# Reading the interface between a minibinder and an acyl carrier protein

The starting design is a 93-residue minibinder that lays its second and third helices against an acyl carrier protein from Paenibacillaceae. Structures and outcomes alike are computed, with nothing measured in a lab.

Target: MPEQWSKEQIEEKVKQLVHEQLRVEPADIRDDADFVDDYGADSLDLTELVISLEDEFSVRVPESEMKRLNSVGAVVGFLAEQQSK

Starting design: SKEERRRKAAEAKRLLAEYRRLAANPSDDSDERKYRIAIQYADIWLYLAATIDEYDDEDDDDIYDFLEDLGEEMRGIFRAGLEYRERRRRRQQ

Here is the predicted structure of the unmutated complex.
Amino acid sequence: MPEQWSKEQIEEKVKQLVHEQLRVEPADIRDDADFVDDYGADSLDLTELVISLEDEFSVRVPESEMKRLNSVGAVVGFLAEQQSK
Amino acid sequence: SKEERRRKAAEAKRLLAEYRRLAANPSDDSDERKYRIAIQYADIWLYLAATIDEYDDEDDDDIYDFLEDLGEEMRGIFRAGLEYRERRRRRQQ
Repeated sequence: MPEQWSKEQIEEKVKQLVHEQLRVEPADIRDDADFVDDYGADSLDLTELVISLEDEFSVRVPESEMKRLNSVGAVVGFLAEQQSK
Repeated sequence: SKEERRRKAAEAKRLLAEYRRLAANPSDDSDERKYRIAIQYADIWLYLAATIDEYDDEDDDDIYDFLEDLGEEMRGIFRAGLEYRERRRRRQQ
């Protein structure tokens, strides 16, 4: 994995995971769409997505952050924050 | 609330015990029952994680430990549930 991800690289990978795991066509993936309300994700989908993010980016998502990770934009923002620290 | 967090944690522990029993004693409907448990467990885990800012460090330490201790087993449970759901959907089509 790259030691440092650009924001564009983070966004591309996150959208790939959303496409693969939530079965959302790339053209329908928007930064502000809610995974539950707009894409129909259930709790099992959300937990698998979080686990995949941890694996792909070599990070641990604190439990306190999980309620914020409800859209592509929120996920990308969280991951970018982890690298700047 | 604190009472609801503790009730949810107790329910999650009961669900985990049932899941383990089903895994140890397979039957024709074990995969479906485990799948239903995985959904309920994921709901509870996300609730507990989402409310973590409300925890009293002294009173809720066991819930913190519960969330941490089950992380690896939880991943296995969730993966198996997703695989079963996909297989079930393909058969129903």

On binder helix 2, Tyr35, Ala42, Trp45, Leu46, Ala49 and Ile52 cover a target surface running from Ser43 and Leu44 to Ser64 and Met66. On helix 3, Phe78 and Leu82 rest on target Leu44 and its neighbours, flanked by Arg75 and Arg85, which pair with target acids. Each variant is built on and compared with the reference, the best design so far.

## 1. R75K + R85Q

This variant scores far below the starting design. In the reference, binder Arg75 lies against target Ile51 and pairs with Glu54, while binder Arg85 bridges to target Asp42 and Asp45. Lysine keeps a positive charge and glutamine removes one, but the variant has no reliable placement, leaving the cause unresolved.

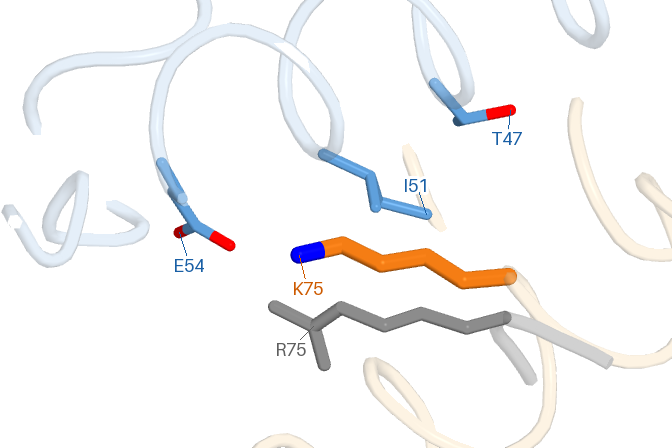
R75K overlaid on the earlier pose, with the old side chain gray, the new one orange, and target Thr47, Ile51 and Glu54 blue. Only one of the repeated predictions is pictured each time, with dashes for its possible hydrogen bonds; the discussion ignores those that don't recur across predictions.

## 2. A49V + F78Y

The pair scores level with the reference and is not kept. Binder Val49 touches target Glu63 and Met66, as alanine does. Binder Tyr78 keeps target Ile51 but trades Leu44 and Thr47 for Glu48. Salt bridges form elsewhere as some packing disappears, so gains and losses may cancel.

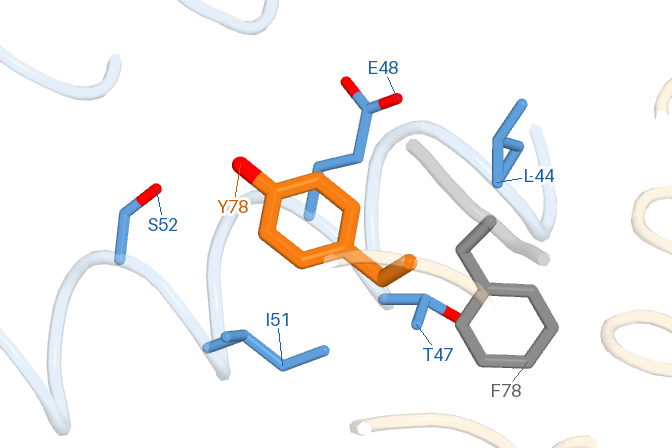
F78Y beside target Leu44, Thr47, Glu48 and Ile51.

## 3. R79Y + E86M

This design is expected to be a much weaker binder. Binder Arg79 and Glu86 only graze target Glu48 and Arg23, respectively, and the variant cannot be placed with confidence. Such faint contacts do not explain the drop.

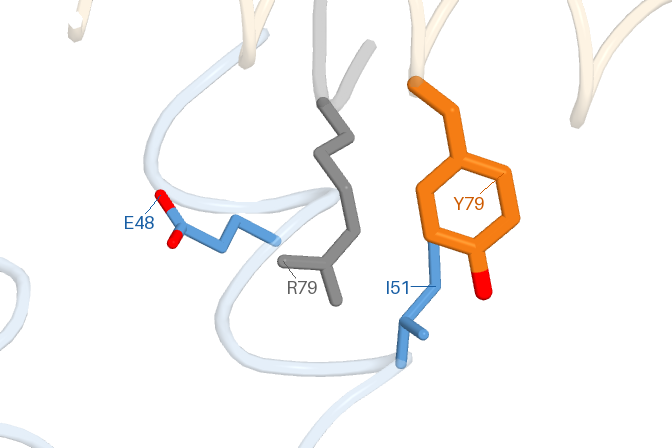
R79Y near target Glu48 and Ile51.

## 4. L82K + R85A

The variant scores above the reference and replaces it. Binder Lys82 gives up leucine's packing against target Leu44 and Glu48, and binder Ala85 loses the bridges to target Asp42 and Asp45. Elsewhere, binder Trp45 gains a hydrogen bond to target Glu63, binder Glu72 pairs with target Arg60, and binder Met74 meets target Thr47. The benefit may therefore be indirect, and neither substitution can be credited alone.

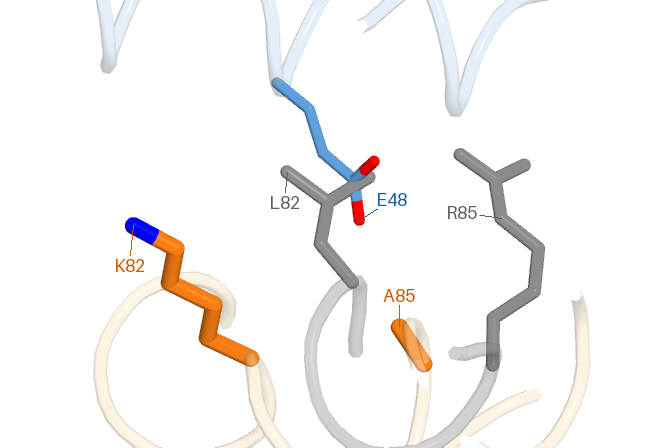
L82K + R85A near target Glu48, with the old binder overlaid on the new pose.

## 5. A49W + F78M

A much weaker binder is expected here. In the reference, binder Ala49 sits close against the target, and the ring of binder Phe78 spans target Leu44, Thr47, Glu48 and Ile51. Tryptophan may be too bulky where valine fits, or flexible methionine may cover the patch poorly. No dependable pose emerges to distinguish these possibilities.

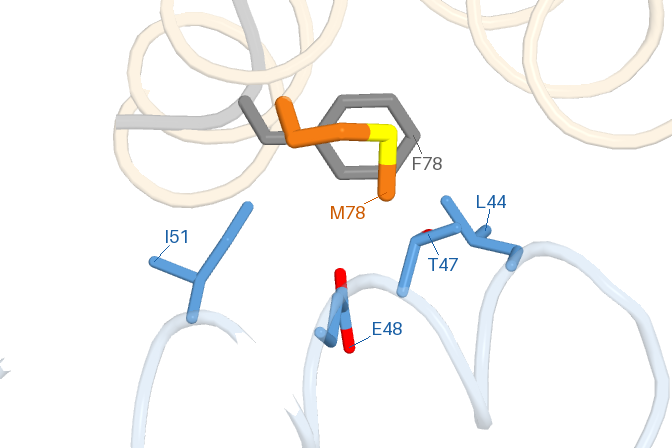
F78M among target Leu44, Thr47, Glu48 and Ile51.

## 6. I39M + R75M

These substitutions score far below the reference. Binder Ile39 only brushes target Leu44, but binder Arg75 now contacts target Ile51 and Arg60, bridges Glu54 and Glu63, and hydrogen-bonds to the Val61 backbone. Methionine cannot supply those polar interactions, which may help explain why the variant finds no clear docking position.

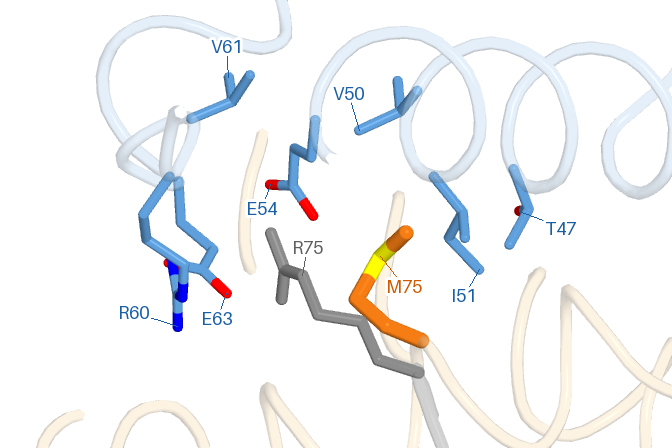
R75M overlaid on the earlier pose, with target Ile51, Glu54, Arg60, Val61 and Glu63.

## 7. D43L + R89I

The result is expected to be a far weaker binder. In the reference, binder Asp43 hydrogen-bonds to target Ser43, and binder Arg89 pairs with target Asp45 and Glu48, despite the target's nearby Arg23. The variant's placement is uncertain, but hydrocarbon side chains plausibly leave these polar partners unsatisfied.

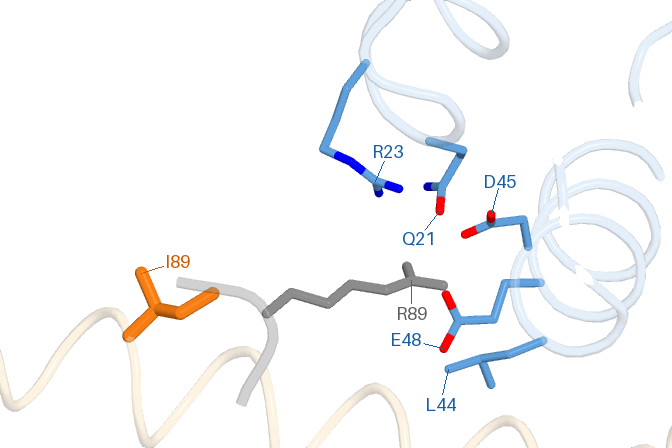
R89I overlaid on the earlier pose, near target Arg23, Asp45 and Glu48.

## 8. E72D + R75K

This variant scores about the same as the reference, which stays. The shorter binder Asp72 loses target Arg60, and binder Lys75 retains only target Ile51. New links may compensate, including binder Arg79 to target Glu48 and binder Lys82 to the backbone of target Gln21. The Arg75 network thus appears replaceable in at least one setting.

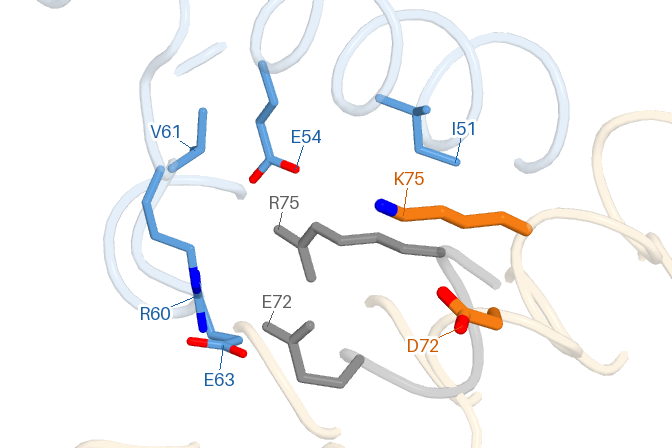
E72D + R75K with target Ile51, Glu54, Arg60 and Glu63.

## 9. I52L + A85R

The design is expected to be a stronger binder and becomes the reference. Binder Leu52 keeps isoleucine's contact with target Ser64 and also reaches Glu63. Where alanine merely skims target Glu48, the restored binder Arg85 lies against it and forms a salt bridge. Either the altered branching or the added charge pair could be responsible.

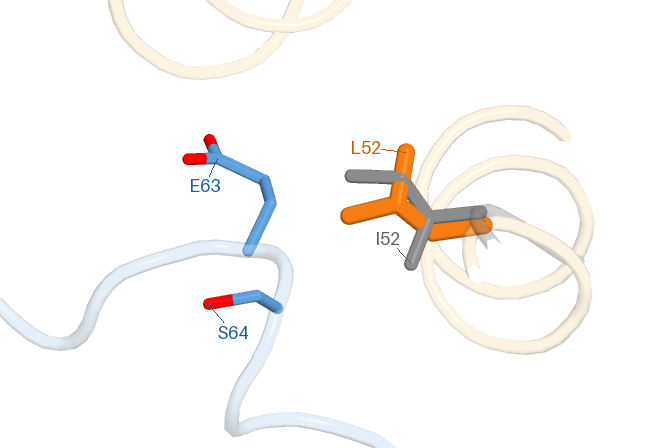
I52L beside target Glu63 and Ser64.

## 10. D31P + E72V

This pair scores below the reference. Binder position 31 has no lasting target contact before or after, while binder Val72 cannot keep glutamate's bridge to target Arg60. That loss may matter, although variant 8 tolerates it. Proline could also disturb helix 2.

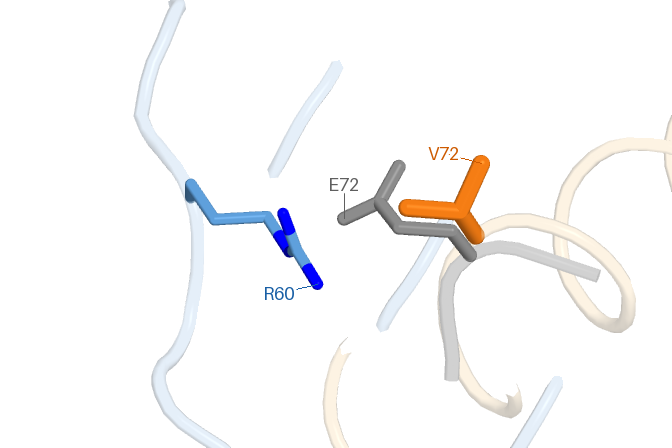
E72V next to target Arg60.

## 11. L46S + R75K

The variant scores far below the reference. Binder Leu46 normally rests on target Ser43 and Leu46, and binder Arg75 holds its network around target Glu54 and Glu63. No trustworthy pose remains. Since variant 8 tolerates Lys75, suspicion falls on the small, polar serine, though the backgrounds differ and Lys75 may contribute.

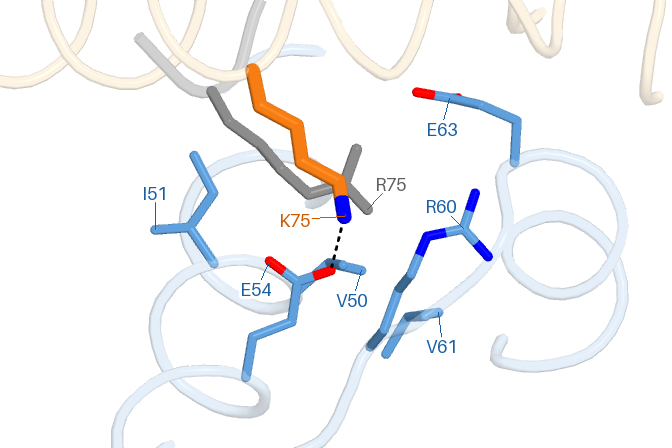
R75K among target Ile51, Glu54, Arg60, Val61 and Glu63.

## 12. A50G + G71R

This combination is expected to be a weaker binder. Binder position 50 grazes target Lys67 either way. Unlike glycine, binder Arg71 bridges target Glu54 and Glu63 and bonds to the Val61 backbone, close to the positive Arg60. However, the pose shifts, and binder Trp45, Ala49 and Leu52 each lose an interaction. Arg71 may compete with binder Arg75 for partners, or Gly50 may loosen its helix.

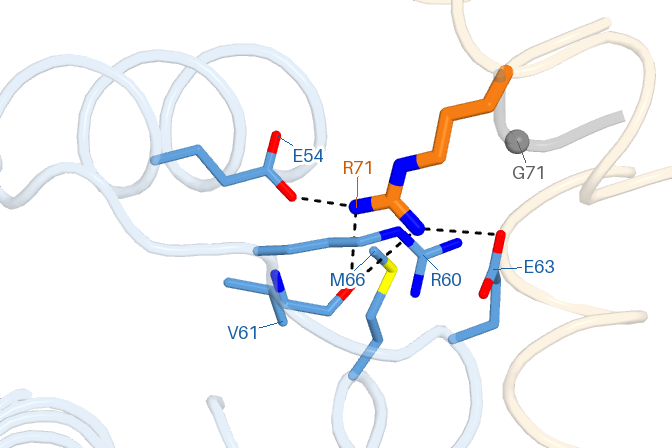
G71R with target Glu54, Arg60, Val61 and Glu63.

## 13. E72K + R85Q

Together these score far below the reference. Binder Lys72 loses the bridge to target Arg60, and binder Gln85 loses the one to target Glu48. Earlier designs manage without one or the other, so the cost may reflect their joint loss or repulsion between the lysine and target Arg60.

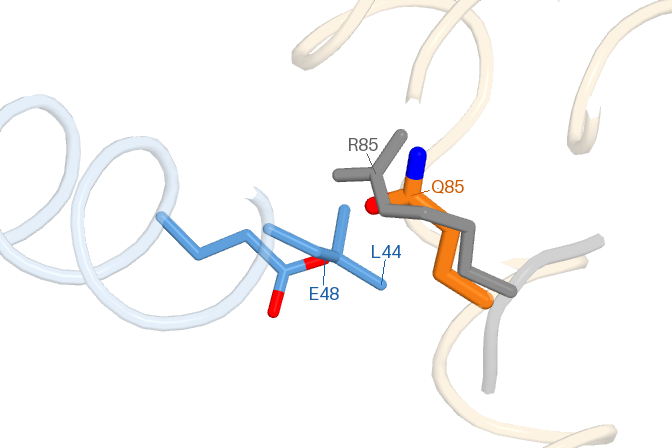
R85Q near target Leu44 and Glu48.

## 14. A42G + L46M

The variant is expected to be a much weaker binder. In the reference, binder Ala42 sits on target Thr47, and binder Leu46 on target Ser43 and Leu46. Glycine removes a methyl group and methionine changes the shape, possibly spoiling a close fit, but there is no convincing pose to check.

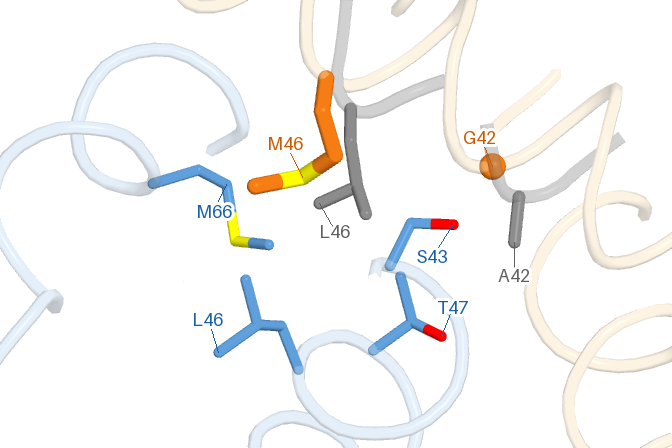
A42G + L46M against target Ser43, Leu46, Thr47 and Met66.

## 15. W45Y + R87A

This variant scores above the reference, and both substitutions carry forward. Binder Tyr45, like tryptophan, offers a ring to target Glu63 and Met66 and a hydrogen bond to Glu63. Binder position 87 has no steady partner in either form, and binder Ala49 loses target Glu63. The contacts do not account for the gain.

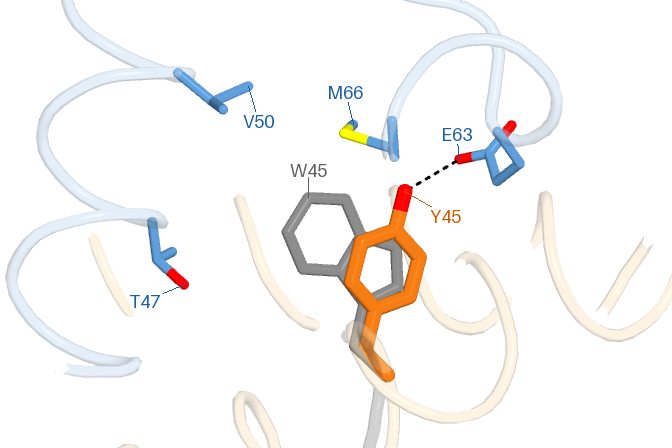
W45Y beside target Thr47, Val50, Glu63 and Met66.

## 16. I39M + G71W

A far weaker binder is expected from this pair. In the reference, binder Ile39 rests on target Leu44, and binder Gly71 lies just within reach of target Arg60 and Glu63. The variant cannot be reliably positioned. Tryptophan may crowd the interface, but I39M also appears in variant 6 and could share the blame.

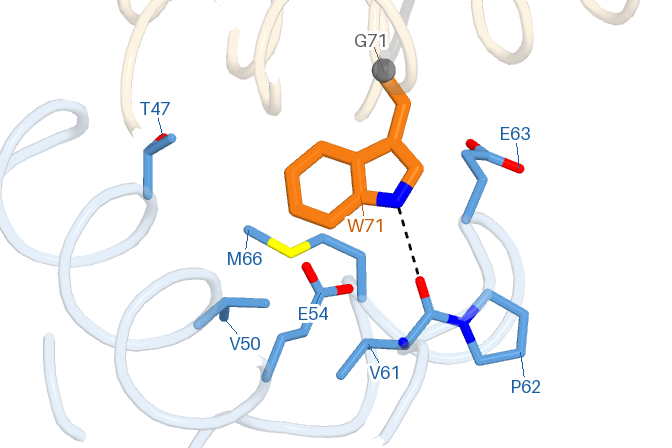
G71W among target Val50, Glu54, Val61, Glu63 and Met66.

## 17. T51V + D60L

The design scores far below the reference. Neither binder position, 51 in helix 2 or 60 in a loop, steadily touches the target before or after. Packing elsewhere is both gained and lost, with binder Met74 leaving target Thr47, for example. The contacts give no clear explanation, though an effect on the binder's own fold is possible.

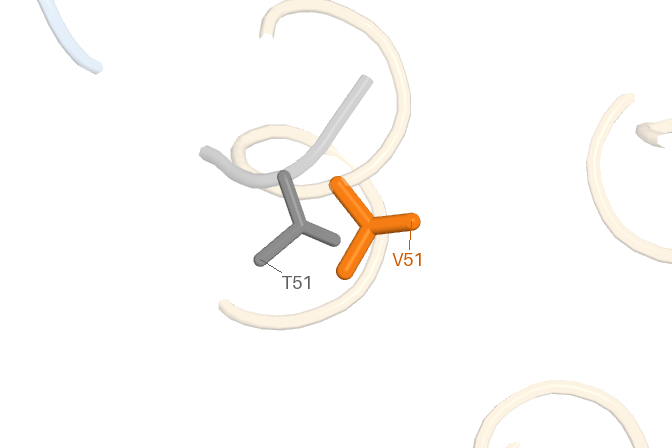
T51V, with no target residue near enough to be drawn.

## 18. L67T + E68K

The variant scores on a par with the reference and is not adopted. Binder Thr67 largely gives up leucine's contact with target Glu63, while binder Lys68 settles against that residue, which the original glutamate only brushes. This exchange may offset the losses, including binder Arg75's bridge to target Glu63.

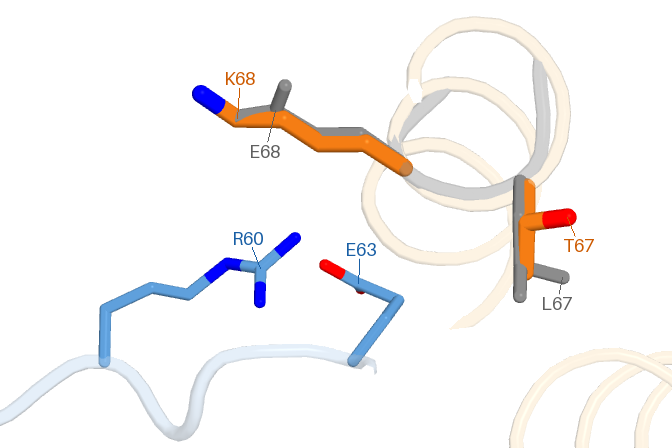
L67T + E68K near target Arg60 and Glu63.

## What this target wants from a binder

The best design is variant 15, which is expected to be a much stronger binder than the start. It carries W45Y + I52L + L82K + R87A, with position 85 back to arginine.

Final design: SKEERRRKAAEAKRLLAEYRRLAANPSDDSDERKYRIAIQYADIYLYLAATLDEYDDEDDDDIYDFLEDLGEEMRGIFRAGKEYREARRRRQQ

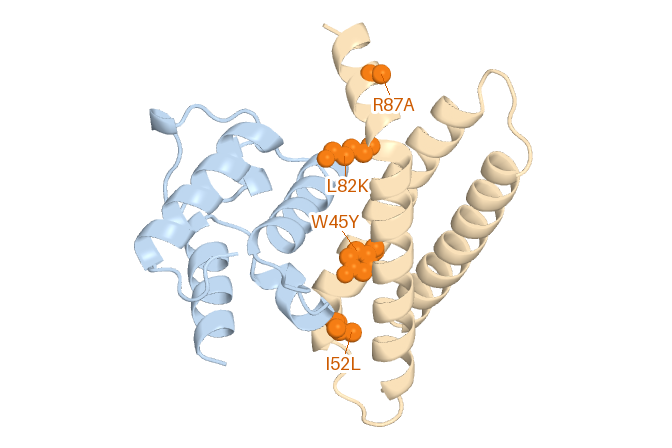
The final complex, with the target pale blue, the binder pale orange, and side chains that differ from the start as orange spheres.

The predictions favor a closely fitted, mostly nonpolar centre. Binder Tyr35, Ile39 and an aromatic ring at 78 cover target Leu44, with that ring also reaching Ile51. Binder Ala42 and Met74 meet target Thr47, and binder Leu46 meets target Leu46. Around target Glu63, Ser64 and Met66, the favored binder residues are a hydrogen-bonding aromatic at 45, a small side chain at 49 and leucine at 52.

Around this centre, the predictions favor complementary polar groups. Binder arginines at 75, 79, 85 and 89 face target Glu54, Glu63, Asp55 and Glu48. Binder Glu72 and Asp53 pair with target Arg60 and Lys67, respectively, and binder Asp43 hydrogen-bonds to target Ser43.

In the binder, they disfavor bulky residues at 49 or 71, glycine in place of the helix 2 alanines at 42 or 50, replacing Leu46, reversing the charge at 72, and making charged contacts hydrophobic. Because every variant changes two positions, these preferences remain inferences from pairs.